# Questions on a minibinder for the sulfur carrier protein ThiS

Target, sulfur carrier protein ThiS from Bacteria (possibly one domain of it): MRIFANGSPYDVDAGATVTDFIRSRALDPRFVVVERNGEPLERERYDEVHLGEGDRLELVRAVAGG
Starting binder, an 88-residue minibinder: SNEPRRYKIRIRIKKEYKKSLESHLSGLRVIDETEDSVEFTLFMEFASSQFRSKMKELFAIILEAAGPYGLLSIYFSRATEEDEEELQ

Structure prediction before any mutation:
């Protein structure tokens, strides 16, 4: 299925969670804030929320060491 | 998407950076404090279209105030009516 993150398209596996996506980008979920389809997503929901076709994510990471 | 929304941000940092972060950001409210860490609430208002720019700005301030390893966790949510009533 296809989702959009920060304006770019990604093909993700069926059943992928928000956590799975964050980790696939080599990011640490503890330091990423997510807005999904215009709504903020609380960090404790990252493991529970499954991505759907056409989801629009806005991700912002804290820049650690960078 | 252009409509301003109010967000609640919970920020946990290493205790040694408490005063530094307080000097870099106004409006922080301590909600938990241990020997090793402190957690704040901060409210921000912006349109959803500004989400990335506002969060990048916030993270840059936290990096400056607490260094590359001072941030322990961050939560982001919509402010609720209960949150707004507590601020009045």
């Amino acid at each position: 299925m296809r989702i959009f993150a920060n304006g770019s398209p990604y093909d993700v596996d069926a059943g992928a969670t928000v956590t799975d996506f964050i980790r696939s980008r080599a990011l640490d979920p503890r330091f990423v804030v997510v807005e999904r389809n215009g709504e903020p997503l609380e960090r404790e929901r990252y493991d529970e929320v499954h991505l759907g076709e056409g989801d629009r994510l806005e991700l912002v990471r804290a820049v650690a060491g960078g | 998407s252009n409509e301003p929304r109010r967000y609640k941000i919970r920020i946990r940092i290493k205790k040694e950076y408490k005063k530094s972060l307080e000097s870099h950001l106004s409006g922080l409210r301590v909600i938990d404090e241990t020997e090793d860490s402190v957690e704040f609430t901060l409210f921000m208002e912006f349109a959803s279209s500004q989400f990335r720019s506002k969060m990048k700005e916030l993270f840059a301030i936290i990096l400056e105030a607490a260094g590359p390893y001072g941030l322990l966790s961050i939560y982001f949510s919509r402010a609720t009516e209960e949150d707004e009533e507590e601020l009045q």

## The site

The binder faces two target strands, V32 to E35 and E58 to R61. Around them lie the loop residues N6, R30, F31 and G38 to E42, the helix residues R43 and E44, and the tail A62 to A64. Valines give the site a greasy centre, and charged side chains, many of them glutamates, surround it.

The starting binder covers the centre with helix 2, using F51, M55, F59 and L63. Its strand 4 and the loop before it add L71, I74, Y75 and F76. At the edges, binder R52 pairs with target E58, while binder R5 and R78 pair with target E39.

Everything below, structures and outcomes alike, is computed by a structural model: plausible, but not tested by experiment. Each variant is compared with the working design, the best so far, and its substitutions are carried forward only if it is predicted to do better.

## L72I

Problem: Binder L72, on strand 4, only grazes target F31. Isoleucine replaces it. Statement: L72I would impair recognition of the target. True?

Solution: Not true; recognition is predicted to stay steady, and the working design is unchanged. I72 grazes F31 just as L72 does. The likely reason is that one greasy side chain replaces another of equal size.

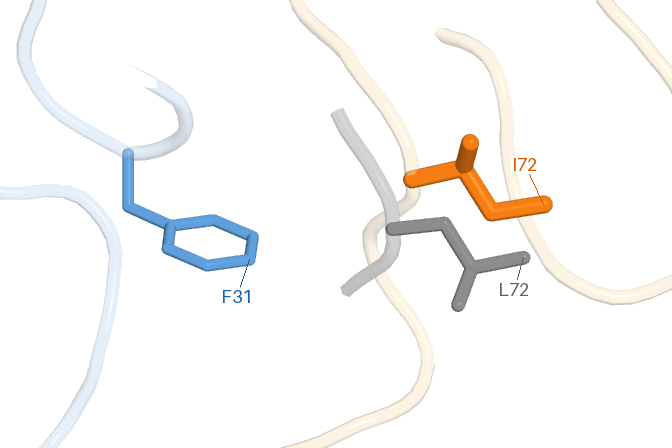
Close-up of L72I, with the old side chain in gray, the new one in orange and target residue F31 in blue. Each close-up shows one of several predicted models, with close polar atoms joined by dashes; the text counts only contacts that most of the models share.

## M55Y

Problem: Binder M55, on helix 2, packs against target V33 and V60. Tyrosine takes its place. Is the M55Y variant predicted to bind the target more strongly?

Solution: No, it appears to bind more weakly, so M55 stays. The model gives no reliable placement for Y55. A bulkier, rigid ring with a polar hydroxyl probably suits this valine-lined spot less well than flexible methionine.

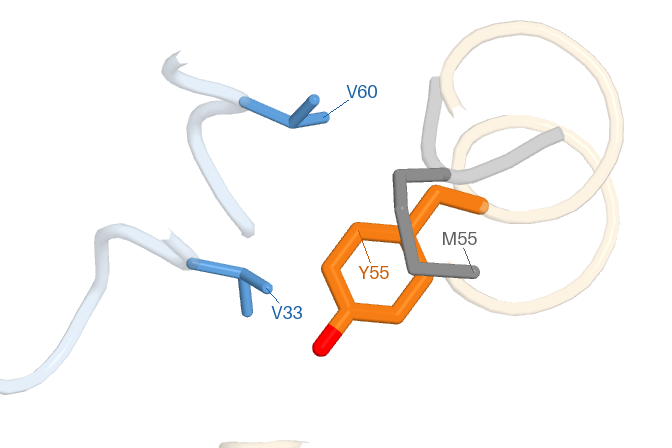
Close-up of M55Y beside target residues V33 and V60.

## P68L/S77W

Problem: Binder P68, in a loop, lightly meets target A64 and G65. Binder S77, on strand 4, packs against target E42. They become leucine and tryptophan. Does the P68L/S77W variant bind the target less well than the working design?

Solution: Yes, less well, according to the model, and neither substitution is kept. Neither new side chain is placed with confidence. Tryptophan is far larger than serine and may crowd the spot near E42, but the pair cannot be untangled.

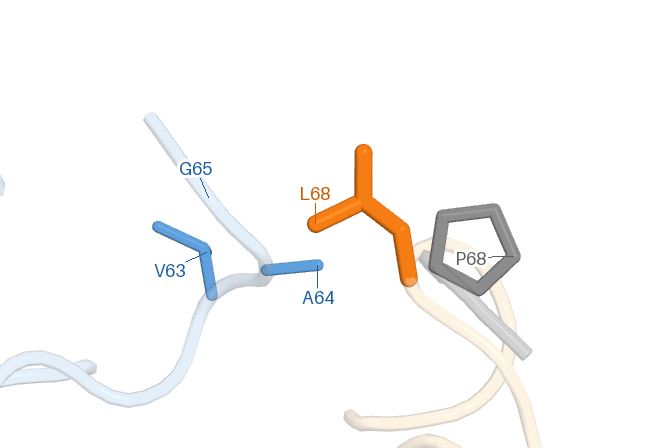
Close-up of P68L near target residues V63, A64 and G65.

## F51E/L72M

Problem: Binder F51, on helix 2, packs against target V33, V34, E35, E58 and V60. It becomes glutamate, while L72, which grazes target F31, becomes methionine. For the F51E/L72M variant, indicate the direction of any change in binding to the target.

Solution: Sharply downward: binding is predicted to deteriorate by a large margin, and the working design stands. The new contacts are unresolved. A negative charge among valines and beside target E35 and E58 is a likely cause, though L72M is not ruled out.

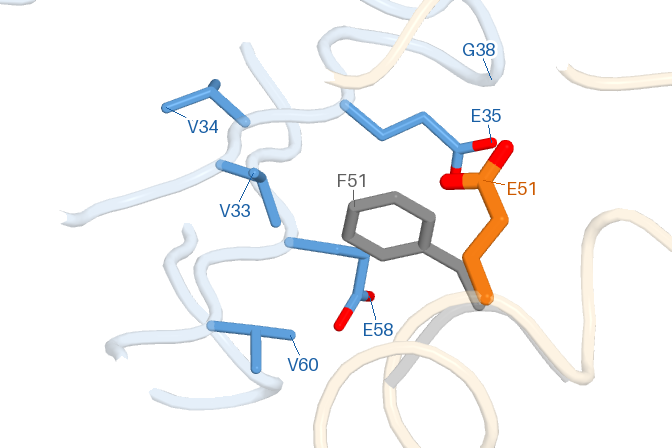
Close-up of F51E, the variant laid onto the earlier design's pose, with target residues V33, V34, E35, G38, E58 and V60.

## F51I

Problem: The same F51, with the same contacts to target V33, V34, E35, E58 and V60, now becomes isoleucine, with nothing else altered. With F51I, is binding to the target tightened or loosened?

Solution: Loosened, by the look of the prediction, so F51 remains. I51 has no dependable modelled position. Isoleucine is greasy but smaller than phenylalanine and has no ring, so it probably covers less of the valine surface.

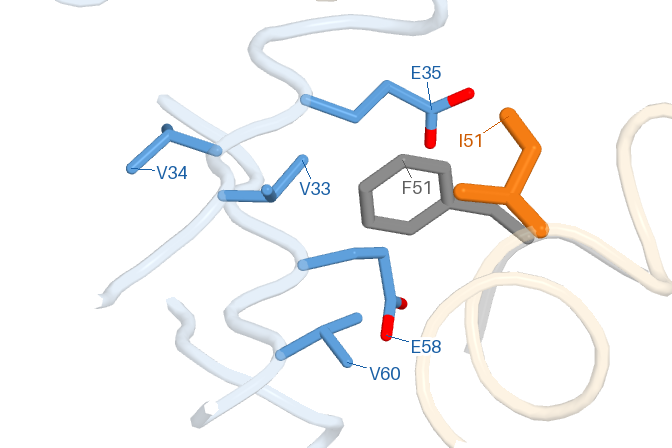
Close-up of F51I with target residues V33, V34, E35, E58 and V60.

## L71T/I74K

Problem: Binder L71, in the loop before strand 4, packs against target F31. Binder I74, on strand 4, packs against target V33. They become threonine and lysine. So if I introduce L71T/I74K, does binding go down?

Solution: Yes, it is predicted to drop, and both original residues stay. The model cannot settle either new side chain. Both changes replace greasy side chains with more polar ones at greasy contacts, which probably hurts, but their shares are unknown.

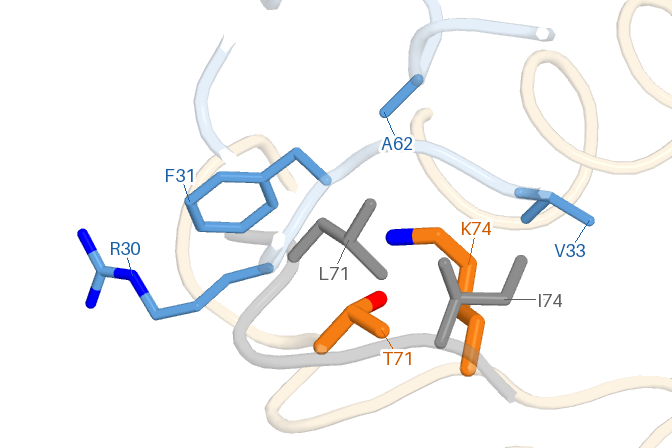
Close-up of I74K and L71T with target residues R30, F31, V33 and A62.

## F59D/F76Y

Problem: Binder F59, on helix 2, packs against target V33, V60, R61 and A62. Binder F76, on strand 4, packs against target V33 and P40. They become aspartate and tyrosine. Statement: F59D/F76Y would impair recognition of the target. True?

Solution: True, recognition is predicted to be impaired, and the working design is retained. Neither replacement settles into a trustworthy position. Aspartate brings charge to a largely greasy contact, the more drastic change of the two, but no single-residue test here separates them.

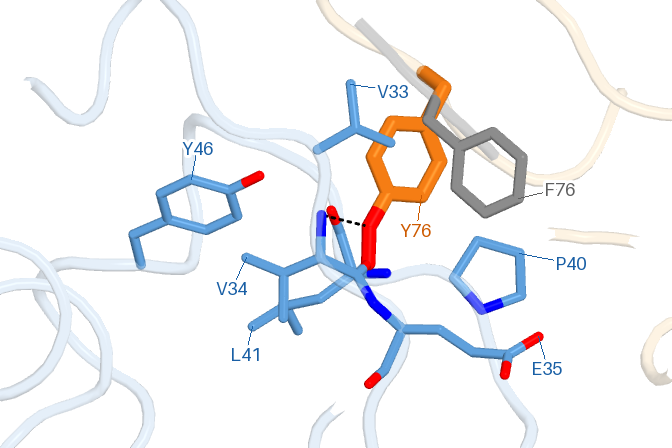
Close-up of F76Y with target residues V33, V34, E35, P40, L41 and Y46.

## S48V

Problem: Binder S48, on helix 2, hydrogen-bonds to target E35. Valine cannot do so through its side chain. Is the S48V variant predicted to bind the target more strongly?

Solution: No, it appears comparable, and S48 stays. V48 packs against target P40 instead, and F51 also reaches P40 while giving up E58 and V60. Binder R5 loses its hydrogen bond to the backbone of target G38, while I74 gains a backbone pairing with R30. The gains and losses may roughly cancel.

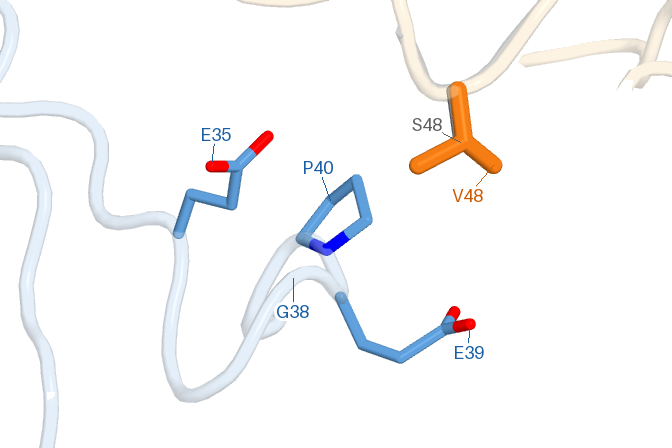
Close-up of S48V, the old binder laid onto the new pose, with target residues E35, G38, E39 and P40.

## F59W/L63Y

Problem: F59 still packs against target V33, V60, R61 and A62, and binder L63, further along helix 2, packs against target V63. They become tryptophan and tyrosine. Does the F59W/L63Y variant bind the target less well than the working design?

Solution: Yes, less well, the model suggests, and neither is adopted. No firm contacts emerge for the new rings. Both side chains are larger than the ones they replace, so crowding is plausible, with the blame unassigned.

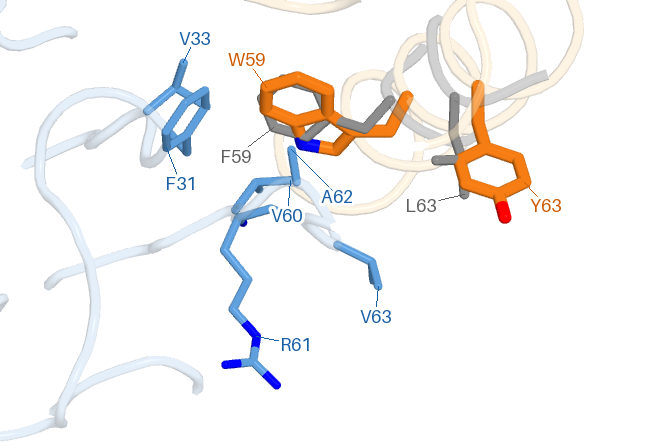
Close-up of F59W and L63Y with target residues F31, V33, V60, R61, A62 and V63.

## I74V

Problem: Binder I74, on strand 4, packs against target V33. Valine is one carbon shorter. For the I74V variant, indicate the direction of any change in binding to the target.

Solution: Upward: binding is predicted to improve, and I74V joins the working design. V74 keeps the packing against V33, and neighbouring Y75 gains a hydrogen bond to target R43. The smaller side chain perhaps lets the strand settle slightly differently.

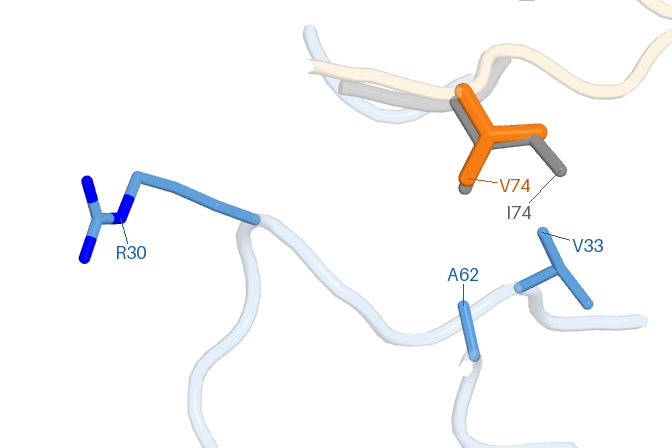
Close-up of I74V with target residues R30, V33 and A62.

## L72D

Problem: In the design now carrying V74, binder L72 still only skims target F31. Aspartate replaces it. With L72D, is binding to the target tightened or loosened?

Solution: Seemingly neither, by prediction, and L72 stays. D72 skims F31 as before, though P68 loses a backbone hydrogen bond with target G65. So slight a contact probably leaves little to lose in this setting.

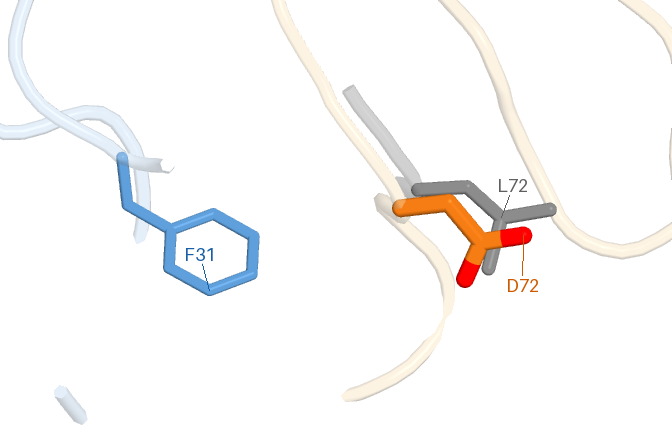
Close-up of L72D with target residue F31.

## F59V

Problem: F59, packed against target V33, V60, R61 and A62, becomes valine, this time alone. So if I introduce F59V, does binding go down?

Solution: Yes, it is predicted to drop a long way, and F59 is retained. V59 has no clear modelled pose. Valine is much smaller than phenylalanine and probably leaves part of this surface uncovered.

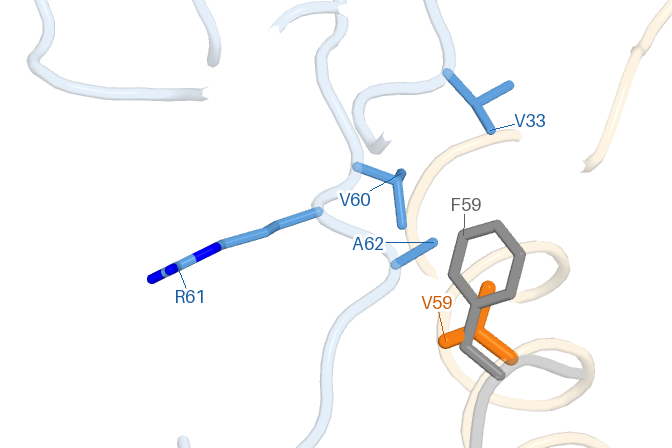
Close-up of F59V with target residues V33, V60, R61 and A62.

## S73G/Y75W

Problem: Binder S73, on strand 4, lightly touches target R43. Binder Y75, on the same strand, hydrogen-bonds to R43 and packs against R43 and E44. They become glycine and tryptophan. Statement: S73G/Y75W would impair recognition of the target. True?

Solution: Not true; recognition is predicted to improve greatly, and both substitutions join the working design. W75 keeps its packing on R43 but loses the hydrogen bond and the contact with E44. G73 lightly touches R30, F31 and R43, and V74 now packs on F31. Tryptophan's broad ring may suit the arginine, but glycine's share is unknown.

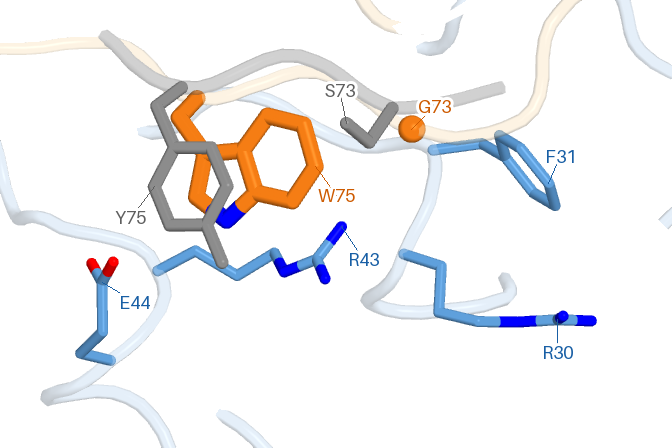
Close-up of Y75W and S73G with target residues R30, F31, R43 and E44.

## S48A/L71K

Problem: Binder S48 hydrogen-bonds to target E35, and L71 packs against target F31. They become alanine and lysine. Is the S48A/L71K variant predicted to bind the target more strongly?

Solution: No, it appears to bind far more weakly, and the working design is unchanged. The model commits to no contacts for either residue. Lysine puts a charge where a greasy side chain meets F31, a likely cost, though S48A may contribute.

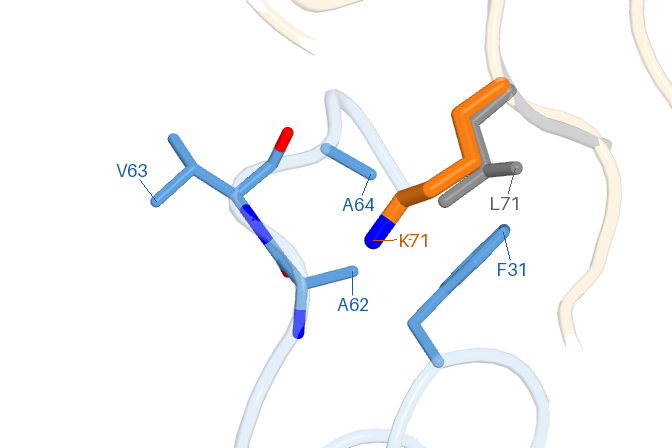
Close-up of L71K, the variant laid onto the earlier design's pose, with target residues F31, A62, V63 and A64.

## Y7H/A66L

Problem: Binder Y7, on strand 1, packs against target P40. Binder A66, on helix 2, has no lasting contact with the target. They become histidine and leucine. Does the Y7H/A66L variant bind the target less well than the working design?

Solution: No, it is predicted to bind better, and both substitutions are carried forward. H7 merely brushes P40, L66 stays clear of the target, and R5 loses its links to G38 and E39. In exchange, L71 and V74 pack on target A62, and V74's backbone hydrogen-bonds to R43. These gains may outweigh the losses, but which substitution brings them is unclear.

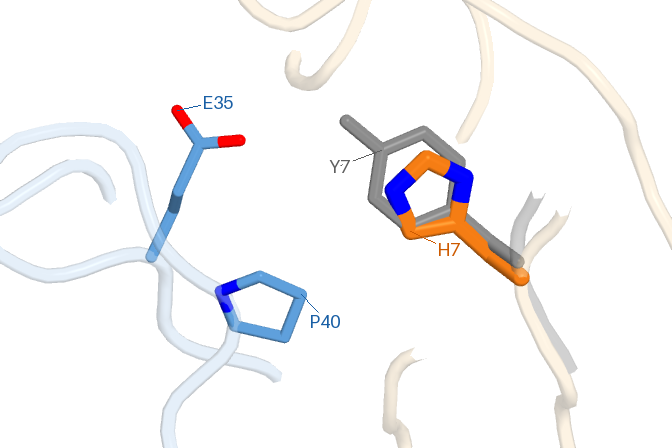
Close-up of Y7H with target residues E35 and P40.

## K56Q/L72D

Problem: Binder K56, on helix 2, slightly touches target V60, and L72 slightly touches target R30 and F31. They become glutamine and aspartate. For the K56Q/L72D variant, indicate the direction of any change in binding to the target.

Solution: Steeply downward: binding is predicted to deteriorate, and neither is kept. Yet Q56 packs more fully on V60, and D72 touches what L72 touched. The contacts do not explain the fall.

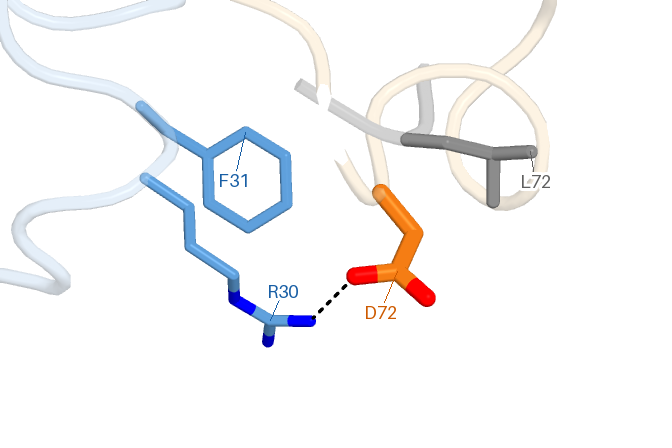
Close-up of L72D, from the K56Q/L72D variant, with target residues R30 and F31.

## S53E/L72D

Problem: Binder S53, on helix 2, makes no steady contact with the target, and L72 lightly meets target R30 and F31. They become glutamate and aspartate. With S53E/L72D, is binding to the target tightened or loosened?

Solution: Loosened considerably, by the look of the prediction, so both originals stay. Neither new side chain has a reliable position. Two added negative charges may fit poorly with a site rich in glutamates, but the pair leaves their shares open.

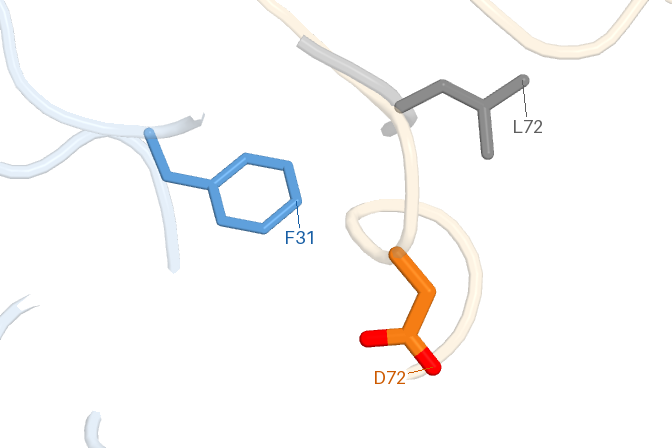
Close-up of L72D, from the S53E/L72D variant laid onto the earlier design's pose, with target residue F31.

## E64A/Y69D

Problem: Binder E64, on helix 2, and Y69, in the following loop, both lack steady contact with the target. They become alanine and aspartate. So if I introduce E64A/Y69D, does binding go down?

Solution: No, it is predicted to hold steady, and the working design is left alone. The new residues do not engage the target either, which probably explains the small effect.

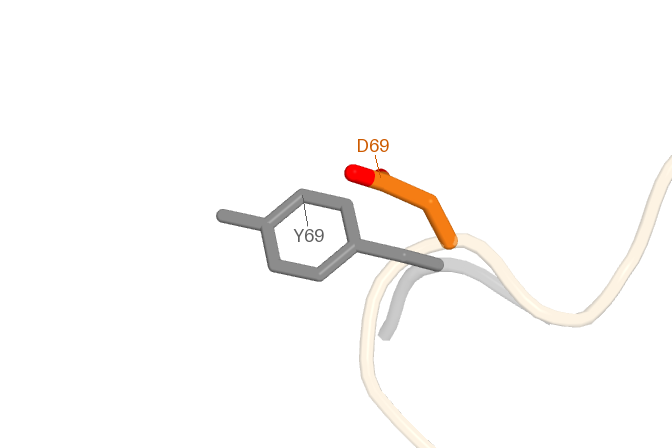
Close-up of Y69D, where no target residue is close enough to be drawn.

## L72D in the updated design

Problem: L72D returns by itself, now alongside H7, L66, G73, V74 and W75. L72 lightly touches target R30 and F31. Statement: L72D would impair recognition of the target. True?

Solution: True, recognition is predicted to be severely impaired, and L72 stays. D72 keeps the light touches, but V74 loses its backbone hydrogen bond to R43 and its packing on A62, and F76 loses V34. Those losses may explain part of the drop. The same substitution is neutral in the earlier design, so its effect depends on its surroundings.

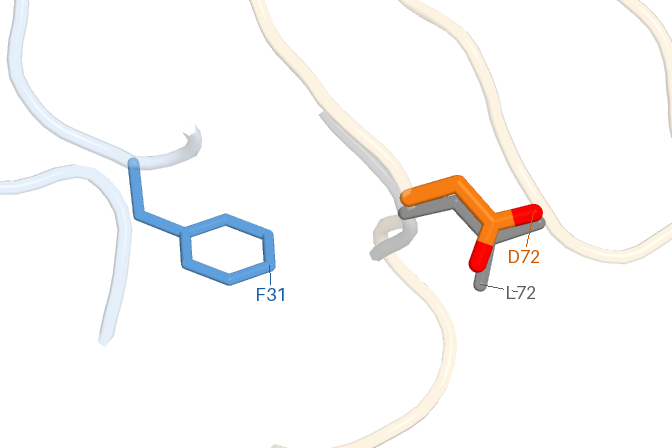
Close-up of L72D in the updated design with target residue F31.

## The final design

The best design carries Y7H, A66L, S73G, I74V and Y75W, and is predicted to bind far better than the starting one.

Final binder: SNEPRRHKIRIRIKKEYKKSLESHLSGLRVIDETEDSVEFTLFMEFASSQFRSKMKELFAIILEALGPYGLLGVWFSRATEEDEEELQ

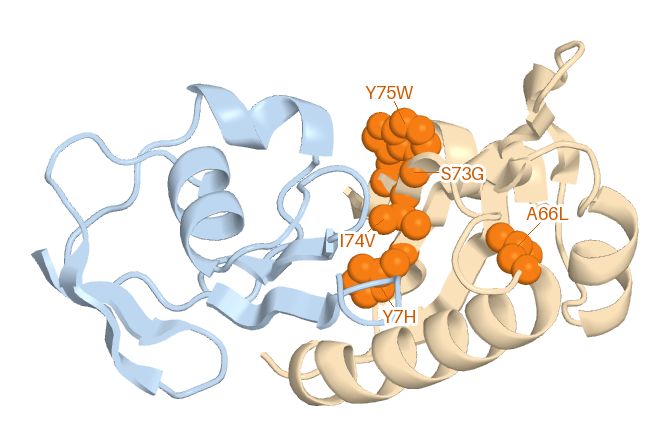
The whole final complex, with the target in pale blue, the binder in pale orange and the side chains that differ from the start as orange spheres.

## What this target wants from a binder

The predictions favor a greasy helix face over target V33, V60 and their neighbours. Phenylalanine is the best residue tried at 51 and 59: isoleucine at 51 and valine at 59 each cost binding on their own. Methionine at 55 is better than tyrosine. Leucine at 63 is worth keeping, although its only replacement was tested alongside F59W.

On strand 4, a small greasy residue suits position 74, where valine beats isoleucine against V33. Tryptophan at 75 looks favorable over target R43, with the caveat that it arrived with S73G. Leucine at 71 belongs near F31 and A62; both polar replacements came in losing pairs. Leucine at 72 touches little, yet aspartate there becomes costly in the improved design.

At the rim, the final model pairs binder R10 with E44, R52 with E58 and R78 with E39. These arginines suit the target's acidic side chains, though none was varied. The hydrogen bond from S48 to E35 looks replaceable, since valine holds steady there.

What to avoid, then, is charge or lost bulk in the greasy centre. Bigger is not automatically better there either, as M55Y shows. Positions without target contact, such as 64 and 69, appear more forgiving.